Scientist: The target is an ArsR family transcriptional regulator from Streptomyces: MKFTIIAMGSNVDEKREALFEKLKSKGVSSERRQYLRRVAVVGASPEIIKWLRTEMKKEMSVQDIADLFGITRQGVYHHIKSDASQLDQGDRADLKELRPFTVPAHQQQCSLYNYITAHMKFALNPDPSSFTAVRWRELRNWWATLDEGEIIVHDPDQPGNDLAQCGGWRLEARVPADGDLIVRPHAKPTAQQRKVFTRKVIDEALKRDAE

The starting design is a minibinder of 67 residues: SLEAYYREALSQLDEMEQMHLSNARAELGERDPGAFRRREAAIRAMFERMRRNKRAKYERERRARAQ

Folding the sequences together gives this model.
């Protein structure tokens, strides 16, 4: 690989200056903006990008970080690890409260449970580039296996099966009460649970990915 | 020039490190000196890694242009 391309012409400079105007309008301090100008001179690195995603999470998107460095979104992800272990503690607490079921620990030891978790993370932050390429492909492949006429059900008495060798999981035919949910809740779902576990999340994601 | 670009980048890393150290001292220096010392060491280690990586990139690029 030759150099990281810092400038491909005035377009990079225009995007960078537009970013700084945006940050100023969002109330980012002059001191913080000066720091970001130093960051732009230094260039992308895993350490700096990790810091930006932590400290500037509310002010800067991945595209904004790309514009700061004059690189692509893919270039930003090349410099970082993108996986579930990068979620902060607040996000993990939100995931726990969002689950519409209570699952014994031994029935969490399966690919299905991991895919449900990945689905939840995508529904909360619908940005495919927040996943590694492998994890994104796996999630899409799993979504493709979900029959519209069936719903995932957790039942602690369910013996192991092809869906989940750890037990606890089966597919059932949908009933009208299921609506467009992909997982049957143990109790009446909250509004947020209905928004997260709707098939619309899958359909919109697959439509966008195909474009 | 290539050398001037990398010299400037290393200078900016030094300025960034001092800002991180100054912020850590303001937050922890009197309140928790032990925590400050641990944070200071972590900051210095992080910036040493970034400087090392930047110098290595300079050397690779310098050799490529000499070819």
């Amino acid at each position: 690989m030759k150099f990281t391309i810092i400038a491909m012409g005035s377009n990079v400079d225009e995007k960078r200056e537009a970013l700084f105007e945006k940050l100023k309008s969002k109330g980012v301090s002059s001191e913080r903006r000066q720091y970001l100008r130093r960051v732009a001179v230094v260039g992308a690195s895993p350490e700096i990008i990790k810091w930006l995603r932590t400290e500037m999470k509310k002010e800067m998107s991945v595209q904004d970080i790309a514009d700061l460095f004059g690189i692509t979104r893919q270039g930003v992800y090349h410099h970082i690890k993108s996986d579930a272990s990068q979620l902060d503690q607040g996000d993990r607490a939100d995931l726990k409260e969002l689950r519409p079921f209570t699952v014994p620990a031994h029935q969490q030891q399966c690919s299905l449970y991991n895919y449900i978790t990945a689905h939840m993370k995508f529904a909360l932050n619908p940005d495919p580039s927040s996943f590694t390429a492998v994890r994104w492909r796996e999630l899409r492949n799993w979504w493709a296996t979900l029959d519209e006429g069936e719903i995932i059900v957790h039942d602690p008495d369910q013996p192991g099966n092809d869906l989940a060798q750890c037990g606890g999981w089966r597919l059932e035919a949908r009933v009208p009460a299921d609506g467009d949910l992909i997982v049957r809740p143990h109790a009446k779902p909250t509004a947020q649970q209905r928004k997260v576990f709707t098939r619309k999340v899958i359909d919109e994601a697959l439509k966008r990915d195909a474009e | 020039s290539l050398e001037a670009y990398y010299r400037e980048a290393l200078s900016q890393l030094d300025e960034m490190e001092q800002m991180h150290l100054s912020n850590a001292r303001a937050e922890l220096g009197e309140r928790d000196p032990g925590a400050f010392r641990r944070r200071e060491a972590a900051i210095r280690a992080m910036f040493e890694r970034m400087r090392r990586n930047k110098r290595a990139k300079y050397e690779r690029e310098r050799r490529a242009r000499a070819q």

How does it sit on the target?

Colleague: Both the structures and the binding changes come from computation rather than measurement. The binder uses two helices. On the first, E8, Q12, L13, E15, M16, M19 and H20 lie against a helical target surface made of Y35, R38, V39, V41, V42, I48 and W51, while Y5 touches target I6. On the second, M46, R49 and M50 gather around target E47, K54 reaches target V42, and E61 rests against target F3.

Scientist: What is the predicted consequence of the M50F variant for binding?

Colleague: Greatly reduced binding. Binder M50, on the second helix, lies against target E47 and I48, and with phenylalanine there the binder has no reliable placement. A rigid ring may not fit where a flexible methionine can.

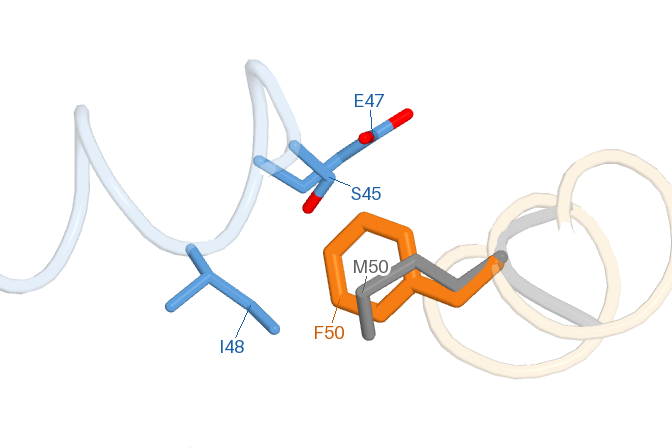
M50F laid onto the earlier pose, with the old side chain gray, the new one orange and target S45, E47 and I48 blue. These views use one predicted model apiece and draw its polar contacts as dashes; the discussion ignores those that don't recur across predictions.

Scientist: Does K54Y improve binding?

Colleague: No, it is predicted to make binding worse. Binder K54 rests on target V42 and hydrogen bonds to its backbone. The variant's pose is uncertain, but tyrosine probably cannot reproduce the way lysine's long, flexible chain delivers that bond.

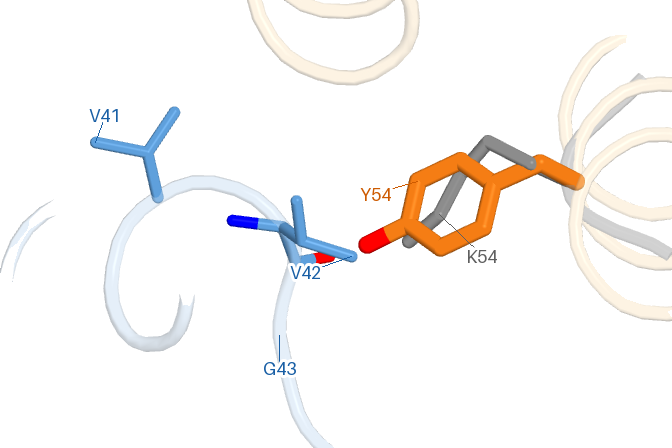
K54Y laid onto the earlier pose beside target V41, V42 and G43.

Scientist: Is L13Y expected to keep, gain or lose binding?

Colleague: It is expected to lose a great deal. Binder L13, on the first helix, makes a nonpolar contact with target V42. No convincing arrangement emerges with tyrosine, which suggests that its larger, polar-tipped ring is a poor match for this spot.

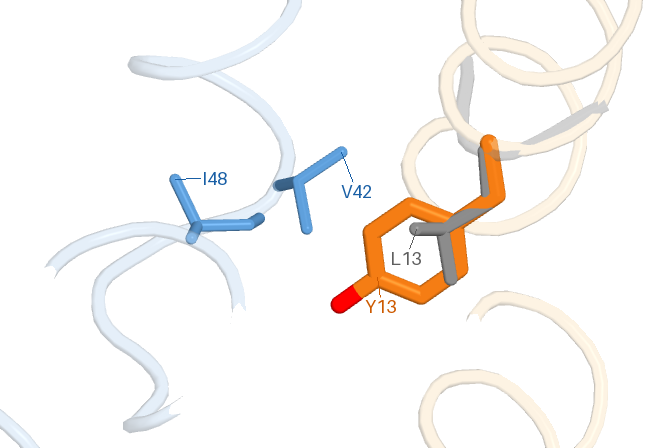
L13Y laid onto the earlier pose beside target V42 and I48.

Scientist: Would M16S make the binder better?

Colleague: Probably not; the prediction is far worse. Binder M16 sits in the middle of the interface, touching target Y35, R38, V39 and I48. With serine, the complex is poorly defined. Such a short, polar side chain would presumably leave this largely hydrophobic patch unfilled.

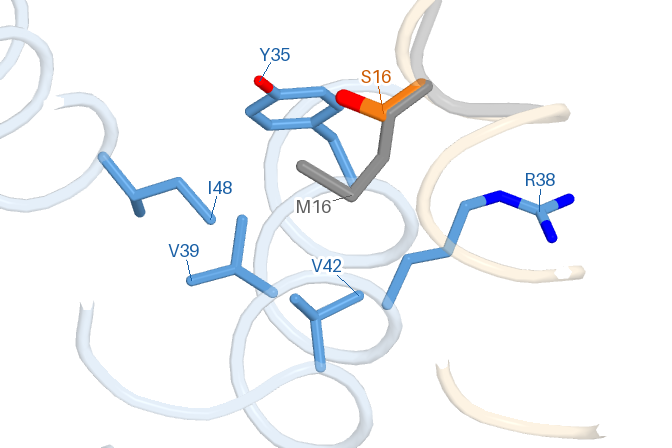
M16S laid onto the earlier pose among target Y35, R38, V39, V42 and I48.

Scientist: Assume E61A is introduced. Is binding predicted to drop?

Colleague: No, it's predicted to rise. Binder E61, late in the second helix, touches target F3, whereas alanine has no lasting target contact and the binder shifts position. The contacts alone don't explain the gain. E61A is carried forward as the best design so far.

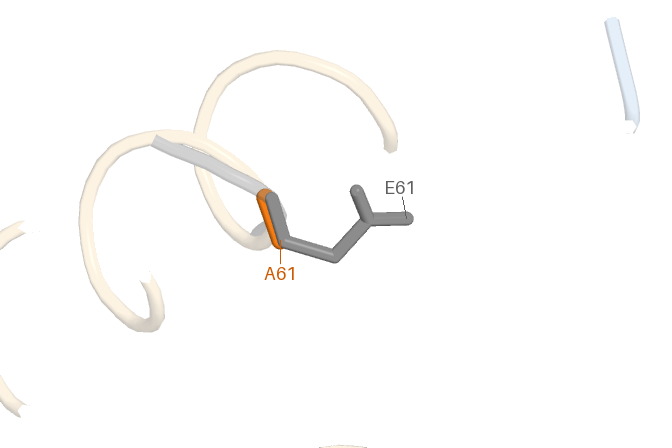
E61A, with the old binder laid onto the new pose and no target residue close enough to draw.

Scientist: On that background, summarise the effect of M50G.

Colleague: Much weaker predicted binding. Glycine removes the side chain that meets target E47 and I48, and the binder finds no dependable pose. Glycine also tends to destabilise helices. Taken with M50F, this suggests the position needs both methionine's reach and its pliable shape.

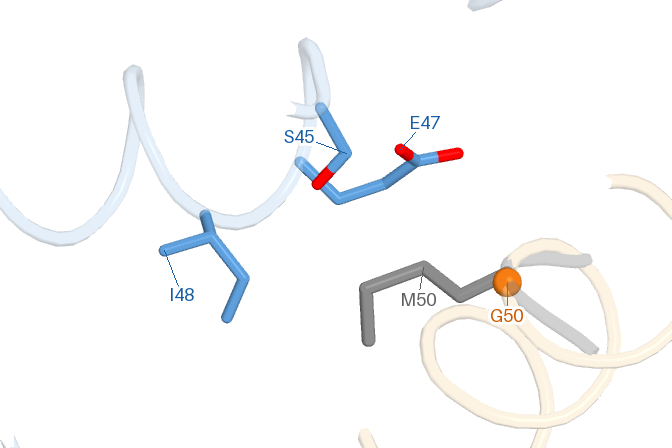
M50G laid onto the earlier pose beside target S45, E47 and I48.

Scientist: Does E15Q improve binding?

Colleague: No, the prediction is roughly neutral. At this first-helix position, glutamate and glutamine both lie against target R38. Glutamate might seem the natural partner for arginine, but its charge apparently adds little here. The best design so far keeps E15.

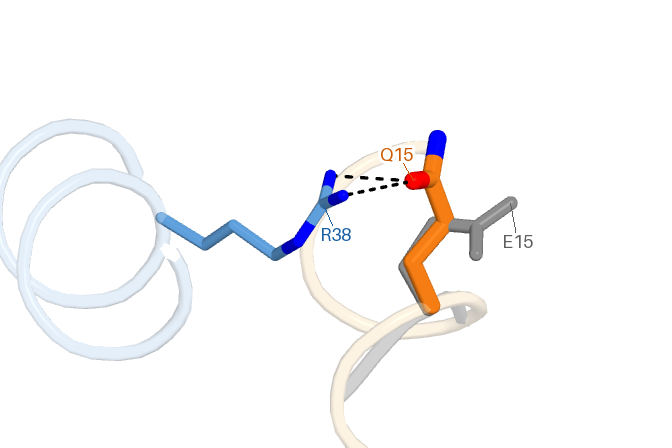
E15Q beside target R38.

Scientist: Should I expect A9K to keep, gain or lose binding?

Colleague: Expect a large loss. Binder A9, on the first helix, only grazes target V42, yet the lysine variant cannot be placed with confidence. There may be no room for a long, charged side chain, so a light contact need not mean that a position is free to change.

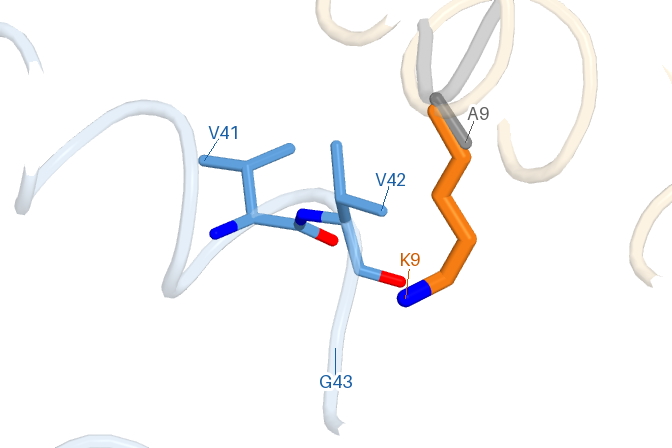
A9K laid onto the earlier pose beside target V41, V42 and G43.

Scientist: Would K54I make the binder better?

Colleague: Probably not; modelled binding is worse. The hydrogen bond from binder K54 to the backbone of target V42 disappears, isoleucine only brushes that valine, and the pose moves. Since tyrosine also fares worse, lysine's reach to the backbone seems more useful than hydrophobic bulk.

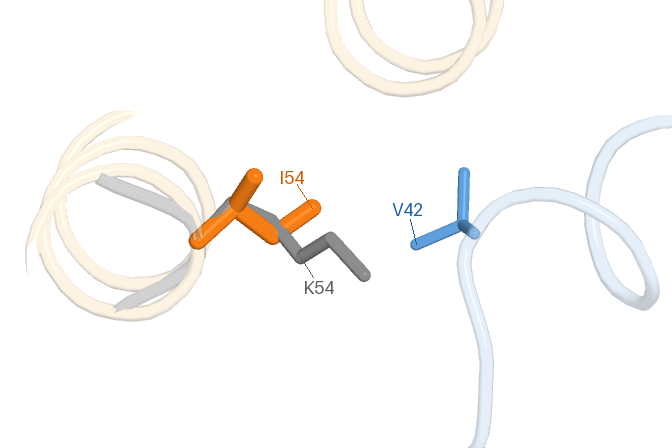
K54I beside target V42, with the old binder laid onto the new pose.

Scientist: Suppose H20S is introduced. Is binding predicted to drop?

Colleague: Yes, it's predicted to drop sharply. Binder H20, on the first helix, hydrogen bonds to target Y35 and nestles against both Y35 and W51. Serine leaves the binding mode unresolved. It can form hydrogen bonds, but it is probably too short here and offers no ring to those aromatic neighbours.

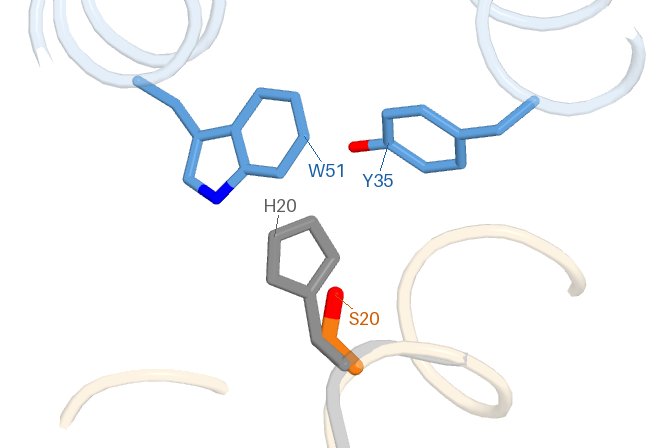
H20S laid onto the earlier pose beside target Y35 and W51.

Scientist: What does Q12V do to binding?

Colleague: It greatly reduces predicted binding. Binder Q12, also on the first helix, hydrogen bonds to target R38 and lies against R38 and V41. The valine variant has no trustworthy pose. Its side chain cannot make that bond and is less suited to a helix, and either could contribute.

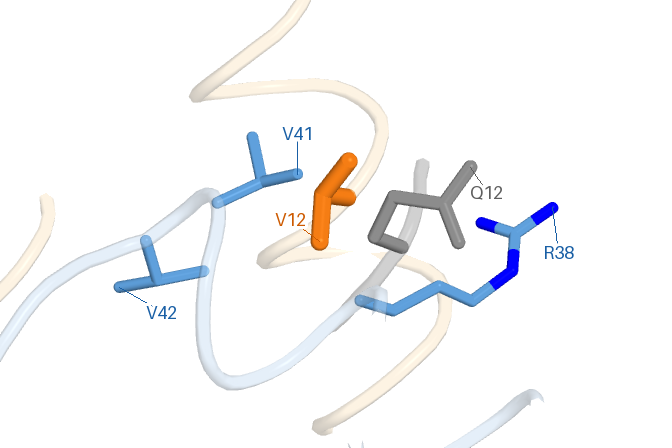
Q12V beside target R38, V41 and V42.

Scientist: Does E8M improve binding?

Colleague: No, computed binding is about the same. In the best design so far, binder E8, early in the first helix, only skims target V41. Methionine makes fuller contact with that valine and the pose shifts, with no net benefit. The substitution is not kept.

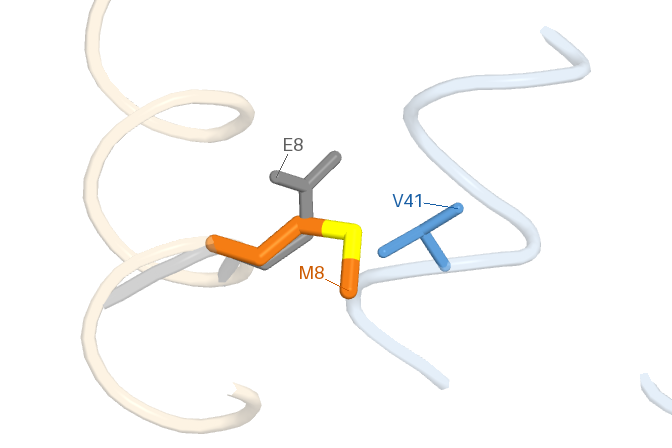
E8M beside target V41, with the old binder laid onto the new pose.

Scientist: Is H20I likely to keep, gain or lose binding?

Colleague: It is predicted to lose heavily. Isoleucine cannot supply histidine's hydrogen bond to target Y35, nor a flat ring to set against target Y35 and W51, and no clear pose results. Hydrophobic character alone seems insufficient here.

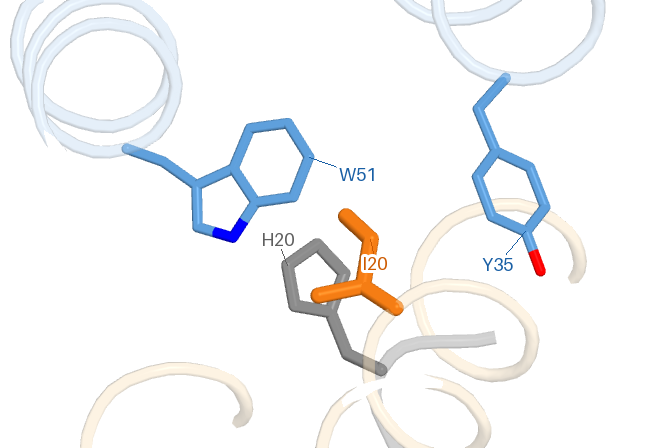
H20I beside target Y35 and W51.

Scientist: Would R38Q, at the binder's own R38, make it better?

Colleague: Probably not; predicted binding looks unchanged. This second-helix position makes no consistent target contact as either arginine or glutamine, which may be why it matters little, although the pose does move. The arginine stays.

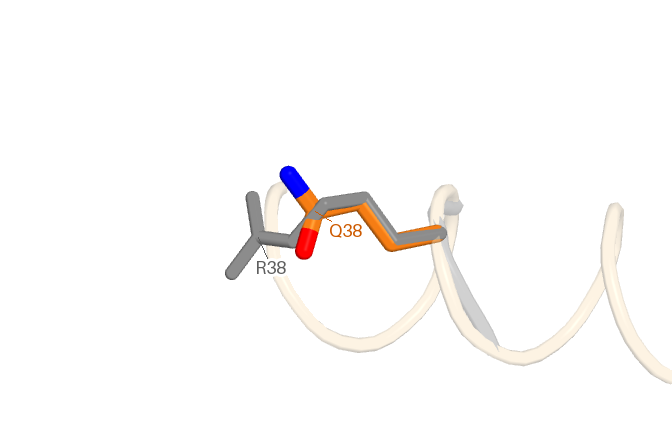
Binder R38Q, with the old binder laid onto the new pose and no target residue close enough to draw.

Scientist: Assume E8L is introduced. Is binding predicted to drop?

Colleague: No, it's predicted to rise. Leucine settles against target V41, which the glutamate scarcely reaches, pairing two nonpolar side chains. Methionine also contacts that valine without a gain, so shape probably matters: leucine is less flexible and makes the contact without moving the binder. The best design so far is now E8L+E61A.

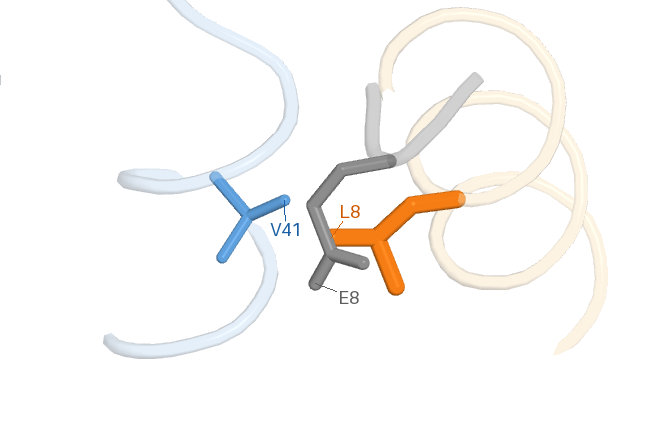
E8L beside target V41.

Scientist: Summarise the binding consequence of adding M19Y.

Colleague: Enhanced binding is predicted. Binder M19, on the first helix, touches only target Y35. Tyrosine keeps that contact, extends to target E31, R32 and W51, and hydrogen bonds to R32. Its ring plausibly suits the aromatic neighbours while its hydroxyl suits the polar ones. E8L+M19Y+E61A becomes the best design so far.

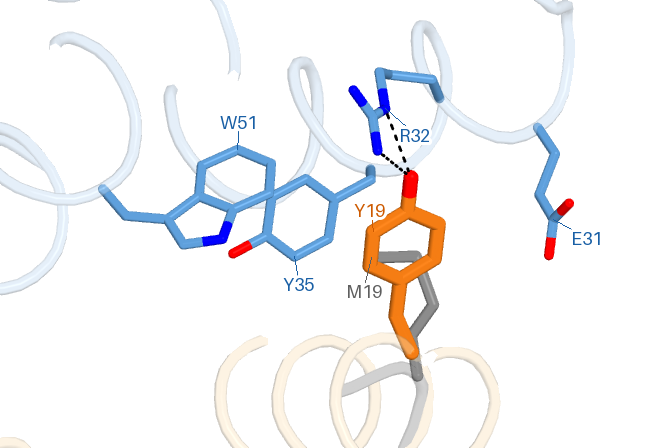
M19Y among target E31, R32, Y35 and W51.

Scientist: With Y19 next door, does H20I improve binding?

Colleague: No, it again makes predicted binding far worse. Binder H20 still hydrogen bonds to target Y35 and contacts Y35 and W51 in this design, and with isoleucine the placement becomes uncertain. Binder Y19 touches the same two rings but apparently cannot cover for the histidine.

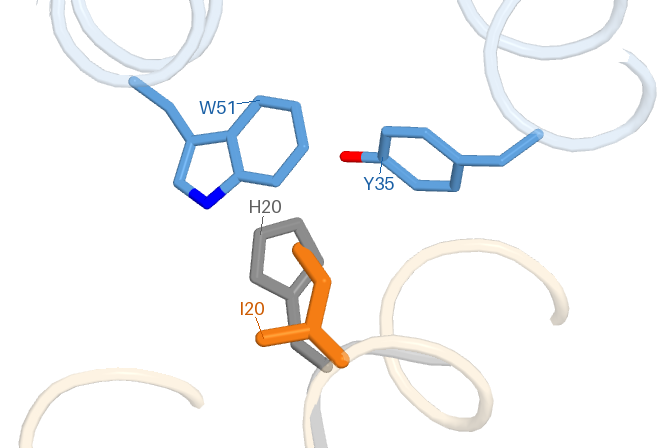
H20I laid onto the earlier pose beside target Y35 and W51.

Scientist: Is M16Q expected to keep, gain or lose binding?

Colleague: A large loss is expected. Binder M16 now lies among target Y35, R38, V39, V42 and I48, and the glutamine variant has no well-defined pose. Glutamine is close to methionine in length, so, taken with M16S, this suggests that the site needs nonpolar character and that size alone is not enough.

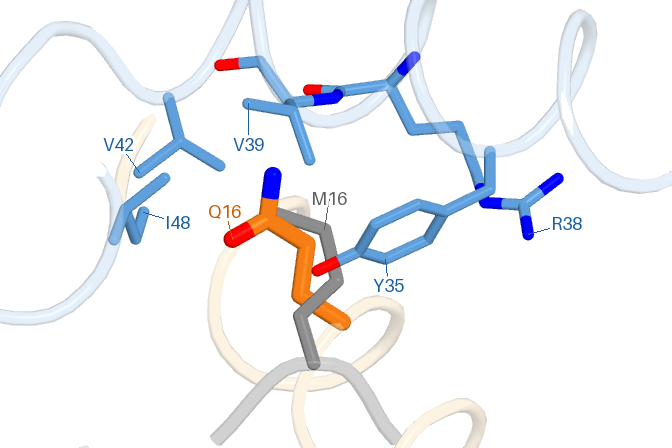
M16Q among target Y35, R38, V39, V42 and I48.

Scientist: Which design ranks best overall?

Colleague: E8L+M19Y+E61A, which has a confidently modelled interface and is predicted to bind far better than the start. Its sequence is: SLEAYYRLALSQLDEMEQYHLSNARAELGERDPGAFRRREAAIRAMFERMRRNKRAKYERARRARAQ

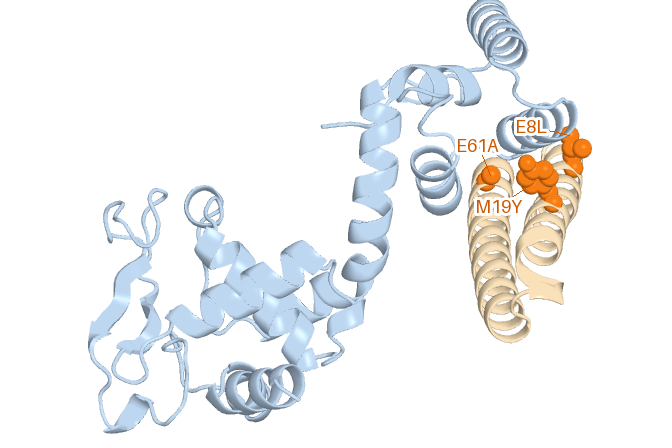
The whole final complex, with the target pale blue, the binder pale orange and the side chains of E8L+M19Y+E61A as orange spheres.

Scientist: What does this target want from a binder?

Colleague: The predictions favor a first helix with well-fitted nonpolar side chains: L8 against target V41, L13 against target V42, and M16 in the central patch between target Y35 and I48. Around them, they favor residues that both pack and hydrogen bond: binder Q12 with target R38, Y19 with target R32, and H20 with target Y35. Those last two binder rings also meet target W51. In the best design, binder Y5 bonds to the backbone of target V41 and V42, though no variant tests it.

On the second helix, they favor flexible M50 against target E47 and I48, K54 reaching the backbone of target V42, and alanine over glutamate at position 61. Binder M46 touches target E47 and R49 forms a salt bridge with it, both also untested.

The changes to avoid are aromatic rings at binder positions 13, 50 and 54, lysine at 9, polar residues at 16, glycine at 50, and substitutions that give up the hydrogen bonds at 12, 20 or 54. Glutamine at binder position 15 or 38 is tolerated, with no predicted gain.